The target is a stretch of TNF receptor-associated factor 6-A-like from Hydra vulgaris: MESLDAEKFGGFDVHFLQELSDDHECPICKLALRKPILTKCGHRLCLSCSEEMRKRKNGVLVCPLDNTNLKPEQTFRDKAIERAVLQLKVKCNNFLKSCQWTGELKRIDV

Our starting binder is a nanobody: EVQLVESGGGLVQAGGSLRLSCVASGIGASLDYMAWYRQPPGNERDWVATISGGSINYADSVKGRFTVSRDNAKNTLYLQMNSLEPEDTATYYCWDSENRIWGQGTLVTVSS

Computed backbone of the complex, before any changes:
Amino acid sequence: MESLDAEKFGGFDVHFLQELSDDHECPICKLALRKPILTKCGHRLCLSCSEEMRKRKNGVLVCPLDNTNLKPEQTFRDKAIERAVLQLKVKCNNFLKSCQWTGELKRIDV
Amino acid sequence: EVQLVESGGGLVQAGGSLRLSCVASGIGASLDYMAWYRQPPGNERDWVATISGGSINYADSVKGRFTVSRDNAKNTLYLQMNSLEPEDTATYYCWDSENRIWGQGTLVTVSS
Repeated sequence: MESLDAEKFGGFDVHFLQELSDDHECPICKLALRKPILTKCGHRLCLSCSEEMRKRKNGVLVCPLDNTNLKPEQTFRDKAIERAVLQLKVKCNNFLKSCQWTGELKRIDV
Repeated sequence: EVQLVESGGGLVQAGGSLRLSCVASGIGASLDYMAWYRQPPGNERDWVATISGGSINYADSVKGRFTVSRDNAKNTLYLQMNSLEPEDTATYYCWDSENRIWGQGTLVTVSS
């Protein structure tokens, strides 16, 4: 069984039963936020997306929405949004097995 | 709660080498998203290197001289510093990007 805690690049690529709110979408990968961080300028990114950008830009994270340069201490884990995303309803991704399961994202095997 | 403890700093002559260690401990500790930064005397903290998703990247000023590695069994991140120059003098910090925690730092002084 895959763990939601496993290292994974990018956000959750799953089928939500409702339209994904902009507040729950990463502007880099365009997927549901995974391990979201909150920037001092009020925007959210997946942890892995933010660190990939920082690596590619010689240690500098630039907010993709307003071009603010962000030091590590100007970003924070957003546990509230993380919980909200994990409680969103999704349906099974496994089309090869005709799965009809639906449930909260935190209970899905992705 | 995650804690980071750096060690291995000291006084070394130019051209010398040092290996720094950063031991991560506590519930939730991992080495998946880690970085080294340094703060030269009287200056801001500068990025040195990052390990993220299995790839390692270096600042241009240290590339080819510094090497990052990790030992997951010991929860320890390493920074091997070769061909040290006086401008490498700084307090070196490890940073855990997932848990948003700095270590306390270890001082490296490179004399000419």

The site combines a helical face of the target, including Leu47, Glu51 and Lys55, with a strand running from Thr75 to Arg77 and several loops. We number each chain sequentially, without an antibody numbering scheme. All the structures and effects here come from computation, with no experimental test behind them.

At the outset, the binder's CDR1 rests Tyr33 on target Leu47, its CDR2 reaches target Glu7 and Lys55, and its CDR3 meets the helix and strand. Each mutant is built on the current lead and compared with it, beginning with this design.

We begin with Gly53→Tyr in CDR2, plus Glu98→Asp and Arg100→Tyr in CDR3. Predicted binding is essentially unchanged. Tyr53 trades a backbone hydrogen bond to target Glu7 for packing there and a bond to the Asp5 backbone. The shorter Asp98 keeps the salt bridge to target Lys35 and adds one to Arg77, but leaves Leu47. Tyr100 removes a positive charge near target Arg54 and adds packing on Phe76, while giving up hydrogen bonds to the target backbone. Gains and losses may cancel, and we keep the starting design.

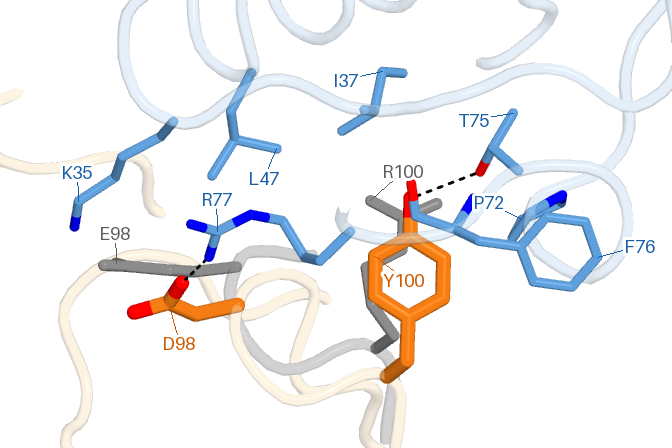
Arg100→Tyr and Glu98→Asp near target Lys35, Phe76 and Arg77, with old side chains gray, new ones orange and target residues blue. Here and below, any dashes link polar atoms that lie close in one sampled model; the text counts only contacts that most of the models share.

Now take Tyr33→Arg in CDR1, which is predicted to impair binding severely. A flexible, charged chain replaces the ring that lay on target Leu47, and no reliable complex emerges. A leucine is plausibly a poor partner for that charge.

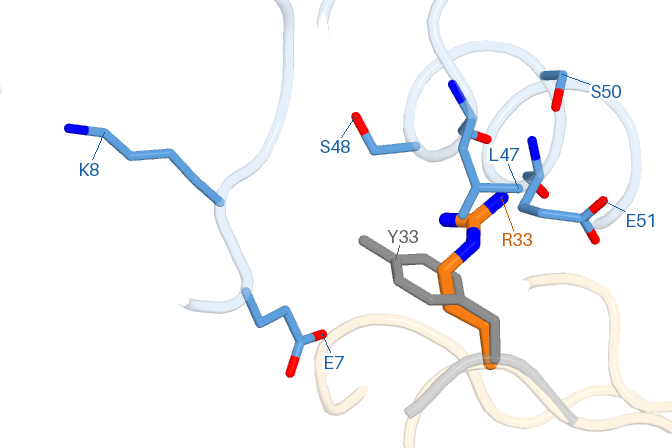
Tyr33→Arg laid onto the earlier pose, near target Leu47, Ser48 and Glu51.

Combining Tyr33→His with Tyr58→Gly in CDR2 and Ser97→Gly in CDR3 underperforms badly in silico. Histidine offers target Leu47 a smaller, more polar ring, while the glycines remove a faint contact with target Asn58 and the hydroxyl that bonded to Glu51. The model cannot place this mutant, so we cannot apportion the loss.

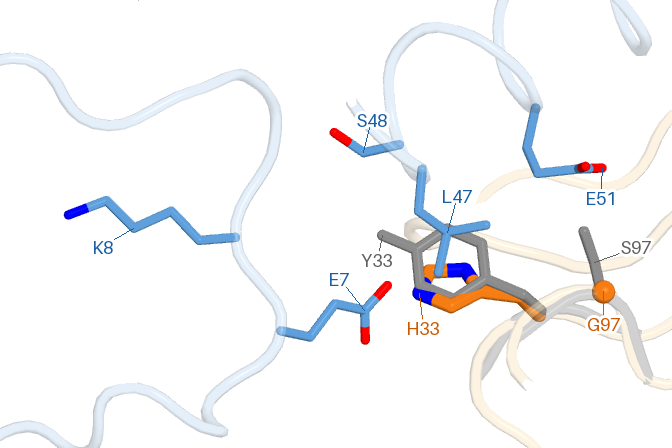
Tyr33→His and Ser97→Gly on the earlier pose, beside target Leu47 and Glu51.

With Tyr33→Phe, Gly54→Ala in CDR2 and Glu98→Val, the binder is predicted to bind more weakly. Its placement is uncertain. Phenylalanine retains a ring, and Gly54 only grazed target Glu7, but valine cannot reproduce the salt bridge to target Lys35, which may contribute.

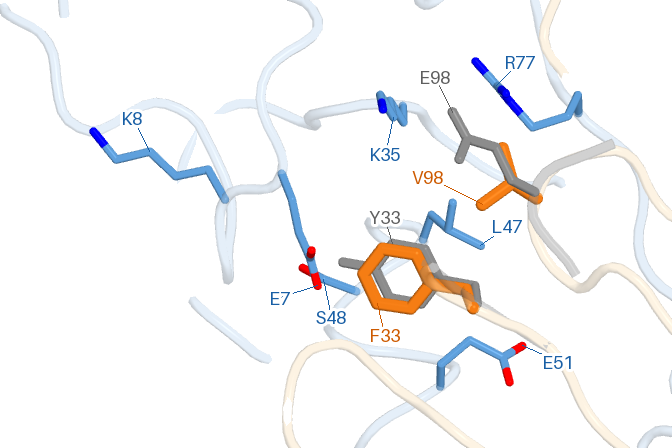
Tyr33→Phe and Glu98→Val over the earlier pose, with target Lys35, Leu47 and Arg77.

Next, Gly53→Arg joins Glu98→Asp and Arg100→Tyr, and the combination is predicted to weaken binding. The same CDR3 pair was tolerated alongside Tyr53, so the difference points to arginine. Although nearby target Glu7 might seem a good charge partner, no dependable pose forms to explain the result.

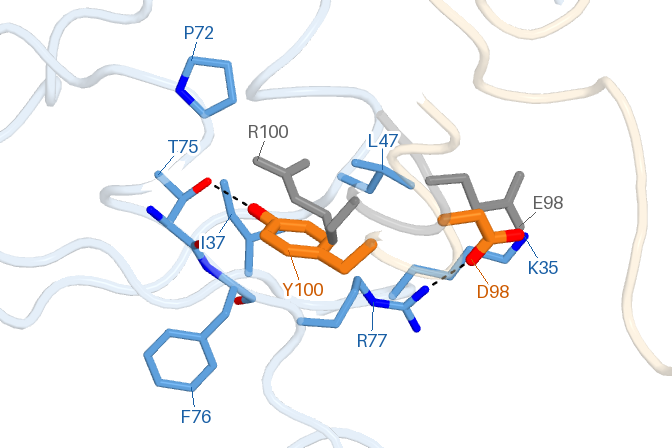
Arg100→Tyr and Glu98→Asp beside target Lys35, Thr75 and Arg77.

Arg100→Asn on its own is predicted to be highly damaging. The arginine packed along target Thr75 and Arg77 and hydrogen-bonded to Pro72 and Thr75; with asparagine, the complex is unresolved. Removing the charge near target Arg54 is evidently insufficient, perhaps because a short polar group covers too little of the strand.

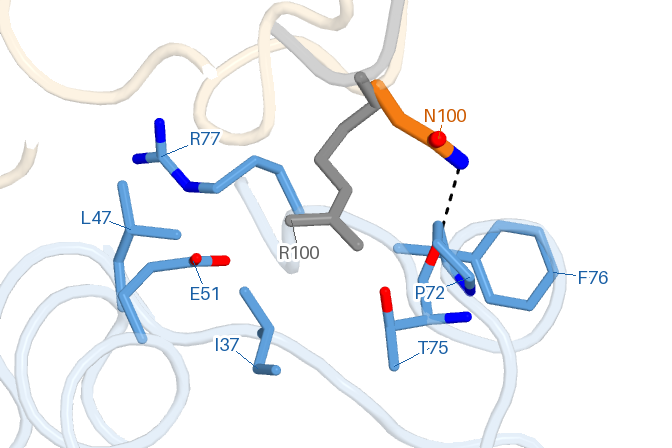
Arg100→Asn near target Pro72, Thr75, Phe76 and Arg77.

The next mutant carries Asp32→Glu in CDR1, Ser97→Ala and Arg100→Leu. It is predicted to bind more tightly. Leu100 gives up arginine's hydrogen bonds and its likely repulsion from target Arg54, and packs across Thr75, Phe76 and Arg77. Ala97 rests on target Glu51 where serine hydrogen-bonded, and Glu32 brushes target Glu7, where aspartate had no steady partner. Elsewhere, binder Ser52 gains hydrogen bonds to target Glu52 and Lys55, and binder Ser55 gains one to Lys55. Nonpolar packing may suit the strand, though no substitution can take sole credit. All three carry forward into the current lead.

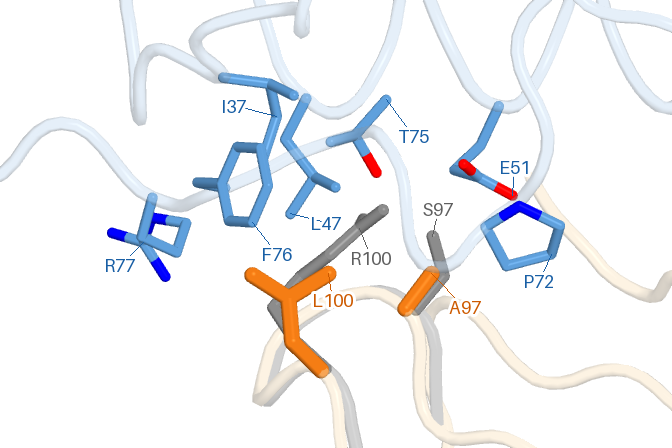
Arg100→Leu and Ser97→Ala with target Glu51, Thr75, Phe76 and Arg77.

What about Leu100→Ile? It underperforms in silico. Isoleucine still packs on target Thr75 but loses Phe76 and Arg77. Since these side chains are isomers, shape seems to matter: branching nearer the backbone may keep isoleucine from lying along the strand.

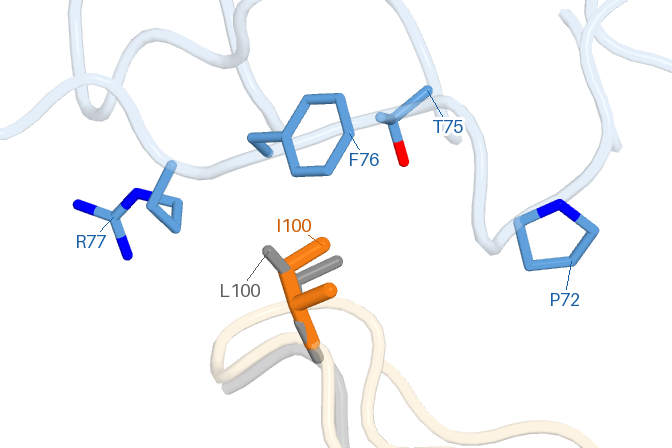
Leu100→Ile beside target Thr75, Phe76 and Arg77.

Ser55→Gly and Asn57→Tyr in CDR2, together with Leu100→Phe, are predicted to weaken binding greatly. Phe100 keeps the strand contacts and even reaches target Ile37. However, Gly55 loses serine's hold on target Lys55, Tyr57 packs on that lysine without asparagine's hydrogen bond, and binder Ser52 releases target Glu52. The trouble may lie in CDR2, but phenylalanine is not tested separately.

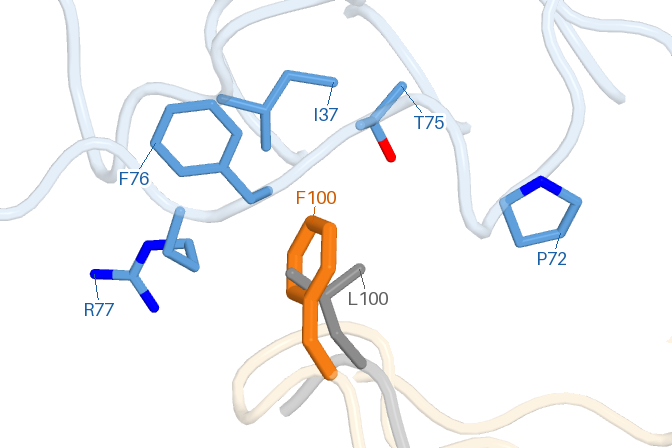
Leu100→Phe with target Ile37, Thr75, Phe76 and Arg77.

For Tyr33→Glu with Gly53→Glu and Ile56→Leu in CDR2, we see much weaker predicted binding and no trustworthy pose. Tyr33 had covered target Leu47, Ser48 and Glu51; Gly53 skimmed target Glu52 and Lys55, and Ile56 skimmed Lys55. Bringing new acids toward the target's glutamates could well be repulsive.

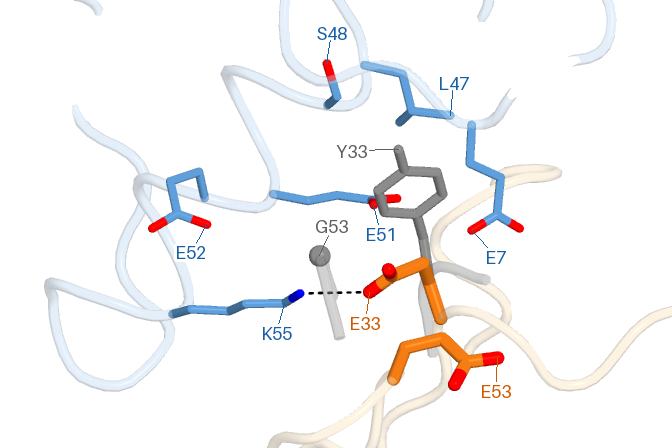
Tyr33→Glu and Gly53→Glu on the earlier pose, near target Glu51, Glu52 and Lys55.

Asn57→Gln, Glu98→Tyr and Leu100→Tyr together fall far short of the current lead in silico. Glutamine lengthens the side chain that met target Lys55, and two bulky rings enter CDR3, one displacing the acid paired with target Lys35. That lost charge is a suspect, but the model finds no convincing arrangement to check.

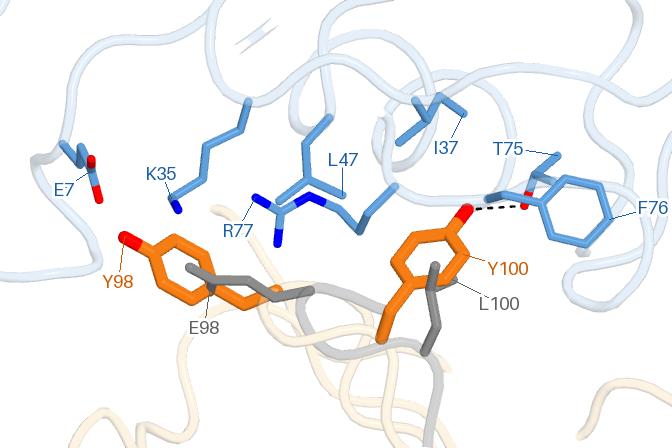
Leu100→Tyr and Glu98→Tyr near target Lys35, Phe76 and Arg77.

Then come Tyr33→Phe, Ser52→Ala and Tyr58→Leu, predicted to impair binding heavily. The nanobody docks differently. Phe33 leaves the target's Leu47 patch for Ile28, Glu52, Met53 and Arg56. Ala52, lacking the hydroxyl serine offered target Glu52 and Lys55, only grazes target Phe9 and Ile28, and Leu58 has no steady partner. Losing polar anchors may let the binder drift.

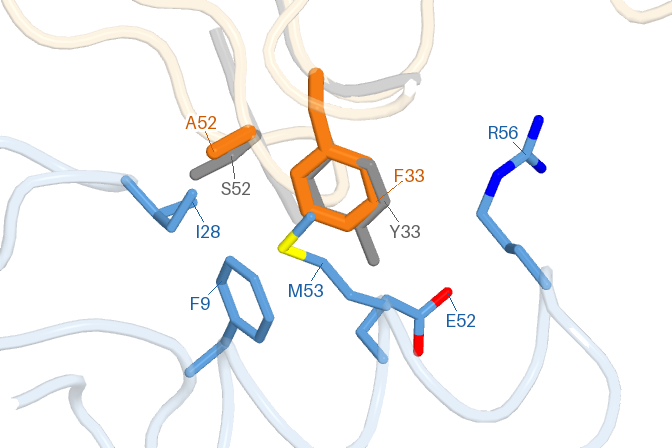
Tyr33→Phe and Ser52→Ala, with the old binder laid onto the new pose near target Phe9, Ile28 and Met53.

Another mutant brings Tyr33→Lys, Ser55→Ile and Leu100→Tyr, and is predicted to bind far more weakly. A charge replaces the ring on target Leu47, the hydroxyl serving target Lys55 disappears, and a larger side chain faces the strand. Lacking a settled pose, we cannot separate these effects.

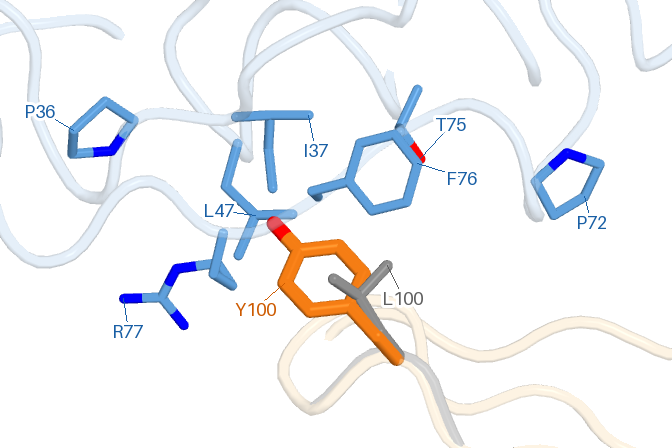
Leu100→Tyr laid onto the earlier pose, beside target Thr75, Phe76 and Arg77.

We turn to Asn57→Ala, which is predicted to improve binding. Alanine still packs on target Lys55 but cannot hydrogen-bond to its backbone. The bond from binder Ser52 to target Glu52 also goes, as does the backbone bond between binder Ser55 and the lysine. These contacts do not explain the gain, though a small side chain may fit more easily here. This mutant becomes the current lead.

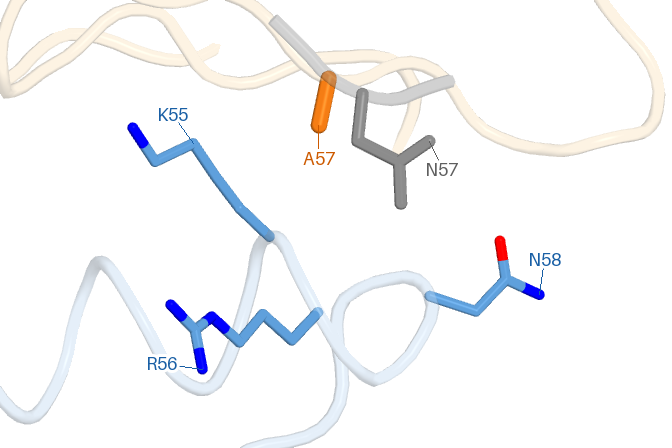
Asn57→Ala beside target Lys55, Arg56 and Asn58.

Ser30→Asn, in CDR1, is predicted to be tolerated, with no clear change. Neither residue steadily touches the target, which probably explains the indifference. We retain serine.

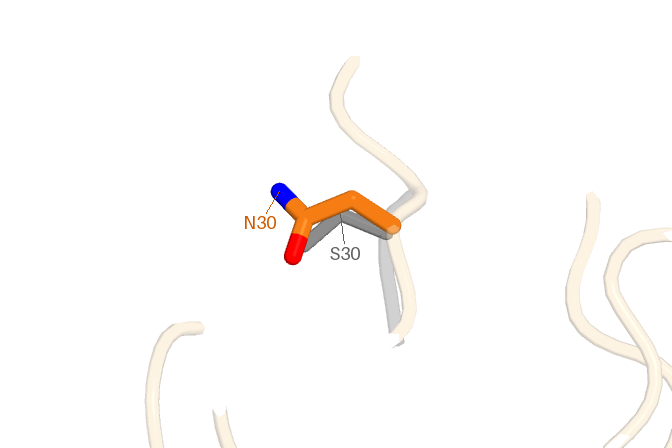
Ser30→Asn, with no target residue close enough to draw.

Tyr33→Phe, this time alone, is predicted to weaken binding. The ring still packs on target Leu47, Ser48 and Glu51, so the contacts offer no explanation. The result suggests that tyrosine's hydroxyl contributes, perhaps by suiting the polar edge of this patch.

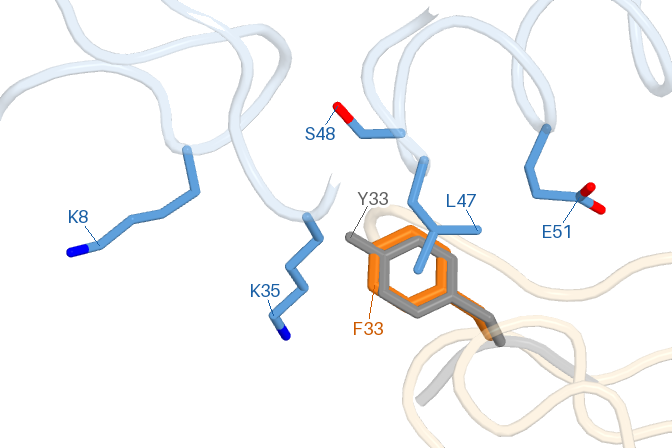
Tyr33→Phe against target Leu47, Ser48 and Glu51.

With Ser52→Gln, Gly54→Glu and Leu100→Asn, the mutant underperforms by a wide margin in silico. Gln52 abandons target Lys55 for Glu51 and the Ser48 backbone, and binder Thr50 loses the lysine too. Glu54 drops glycine's light touch on target Glu7. Asn100 exchanges packing across the strand for a hydrogen bond to the target's Thr75 backbone. Both regions appear to lose their grip.

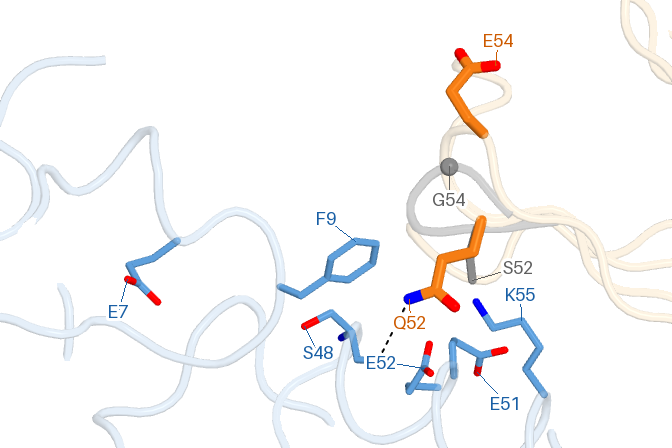
Ser52→Gln and Gly54→Glu near target Glu7, Ser48, Glu51 and Lys55.

The best design overall carries Asp32→Glu, Asn57→Ala, Ser97→Ala and Arg100→Leu. It has a confidently modelled interface and is predicted to bind much more tightly than our starting nanobody: EVQLVESGGGLVQAGGSLRLSCVASGIGASLEYMAWYRQPPGNERDWVATISGGSIAYADSVKGRFTVSRDNAKNTLYLQMNSLEPEDTATYYCWDAENLIWGQGTLVTVSS

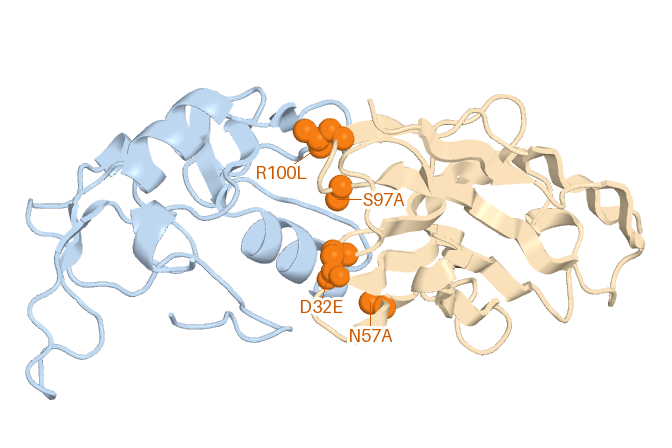
The final complex, target pale blue and binder pale orange, with side chains that differ from the start as orange spheres.

So what does this target want? On its Thr75–Arg77 strand, the predictions favor leucine at binder position 100 over isoleucine, and disfavor asparagine. On its helix, they favor Tyr33 against Leu47, Ser48 and Glu51, with small Ala97 also meeting Glu51. Target Lys55 appears best served by compact CDR2 residues: Ser52 and Ser55 for hydrogen bonds, Thr50 and Ala57 for packing. An acid at binder position 98 pairs with target Lys35.

Around these, binder Tyr37, Trp95 and Trp102 pack on target Pro72, binder Trp47 covers target Asn58 and Gly59, and binder Glu44 pairs with target Lys71, though none of these is varied here. The predictions argue against replacing Tyr33, even with phenylalanine, and against arginine at binder position 53. More tentatively, since these changes come only in combinations, they discourage removing the acid at 98, replacing Ser52 or Ser55, or adding acids to CDR2.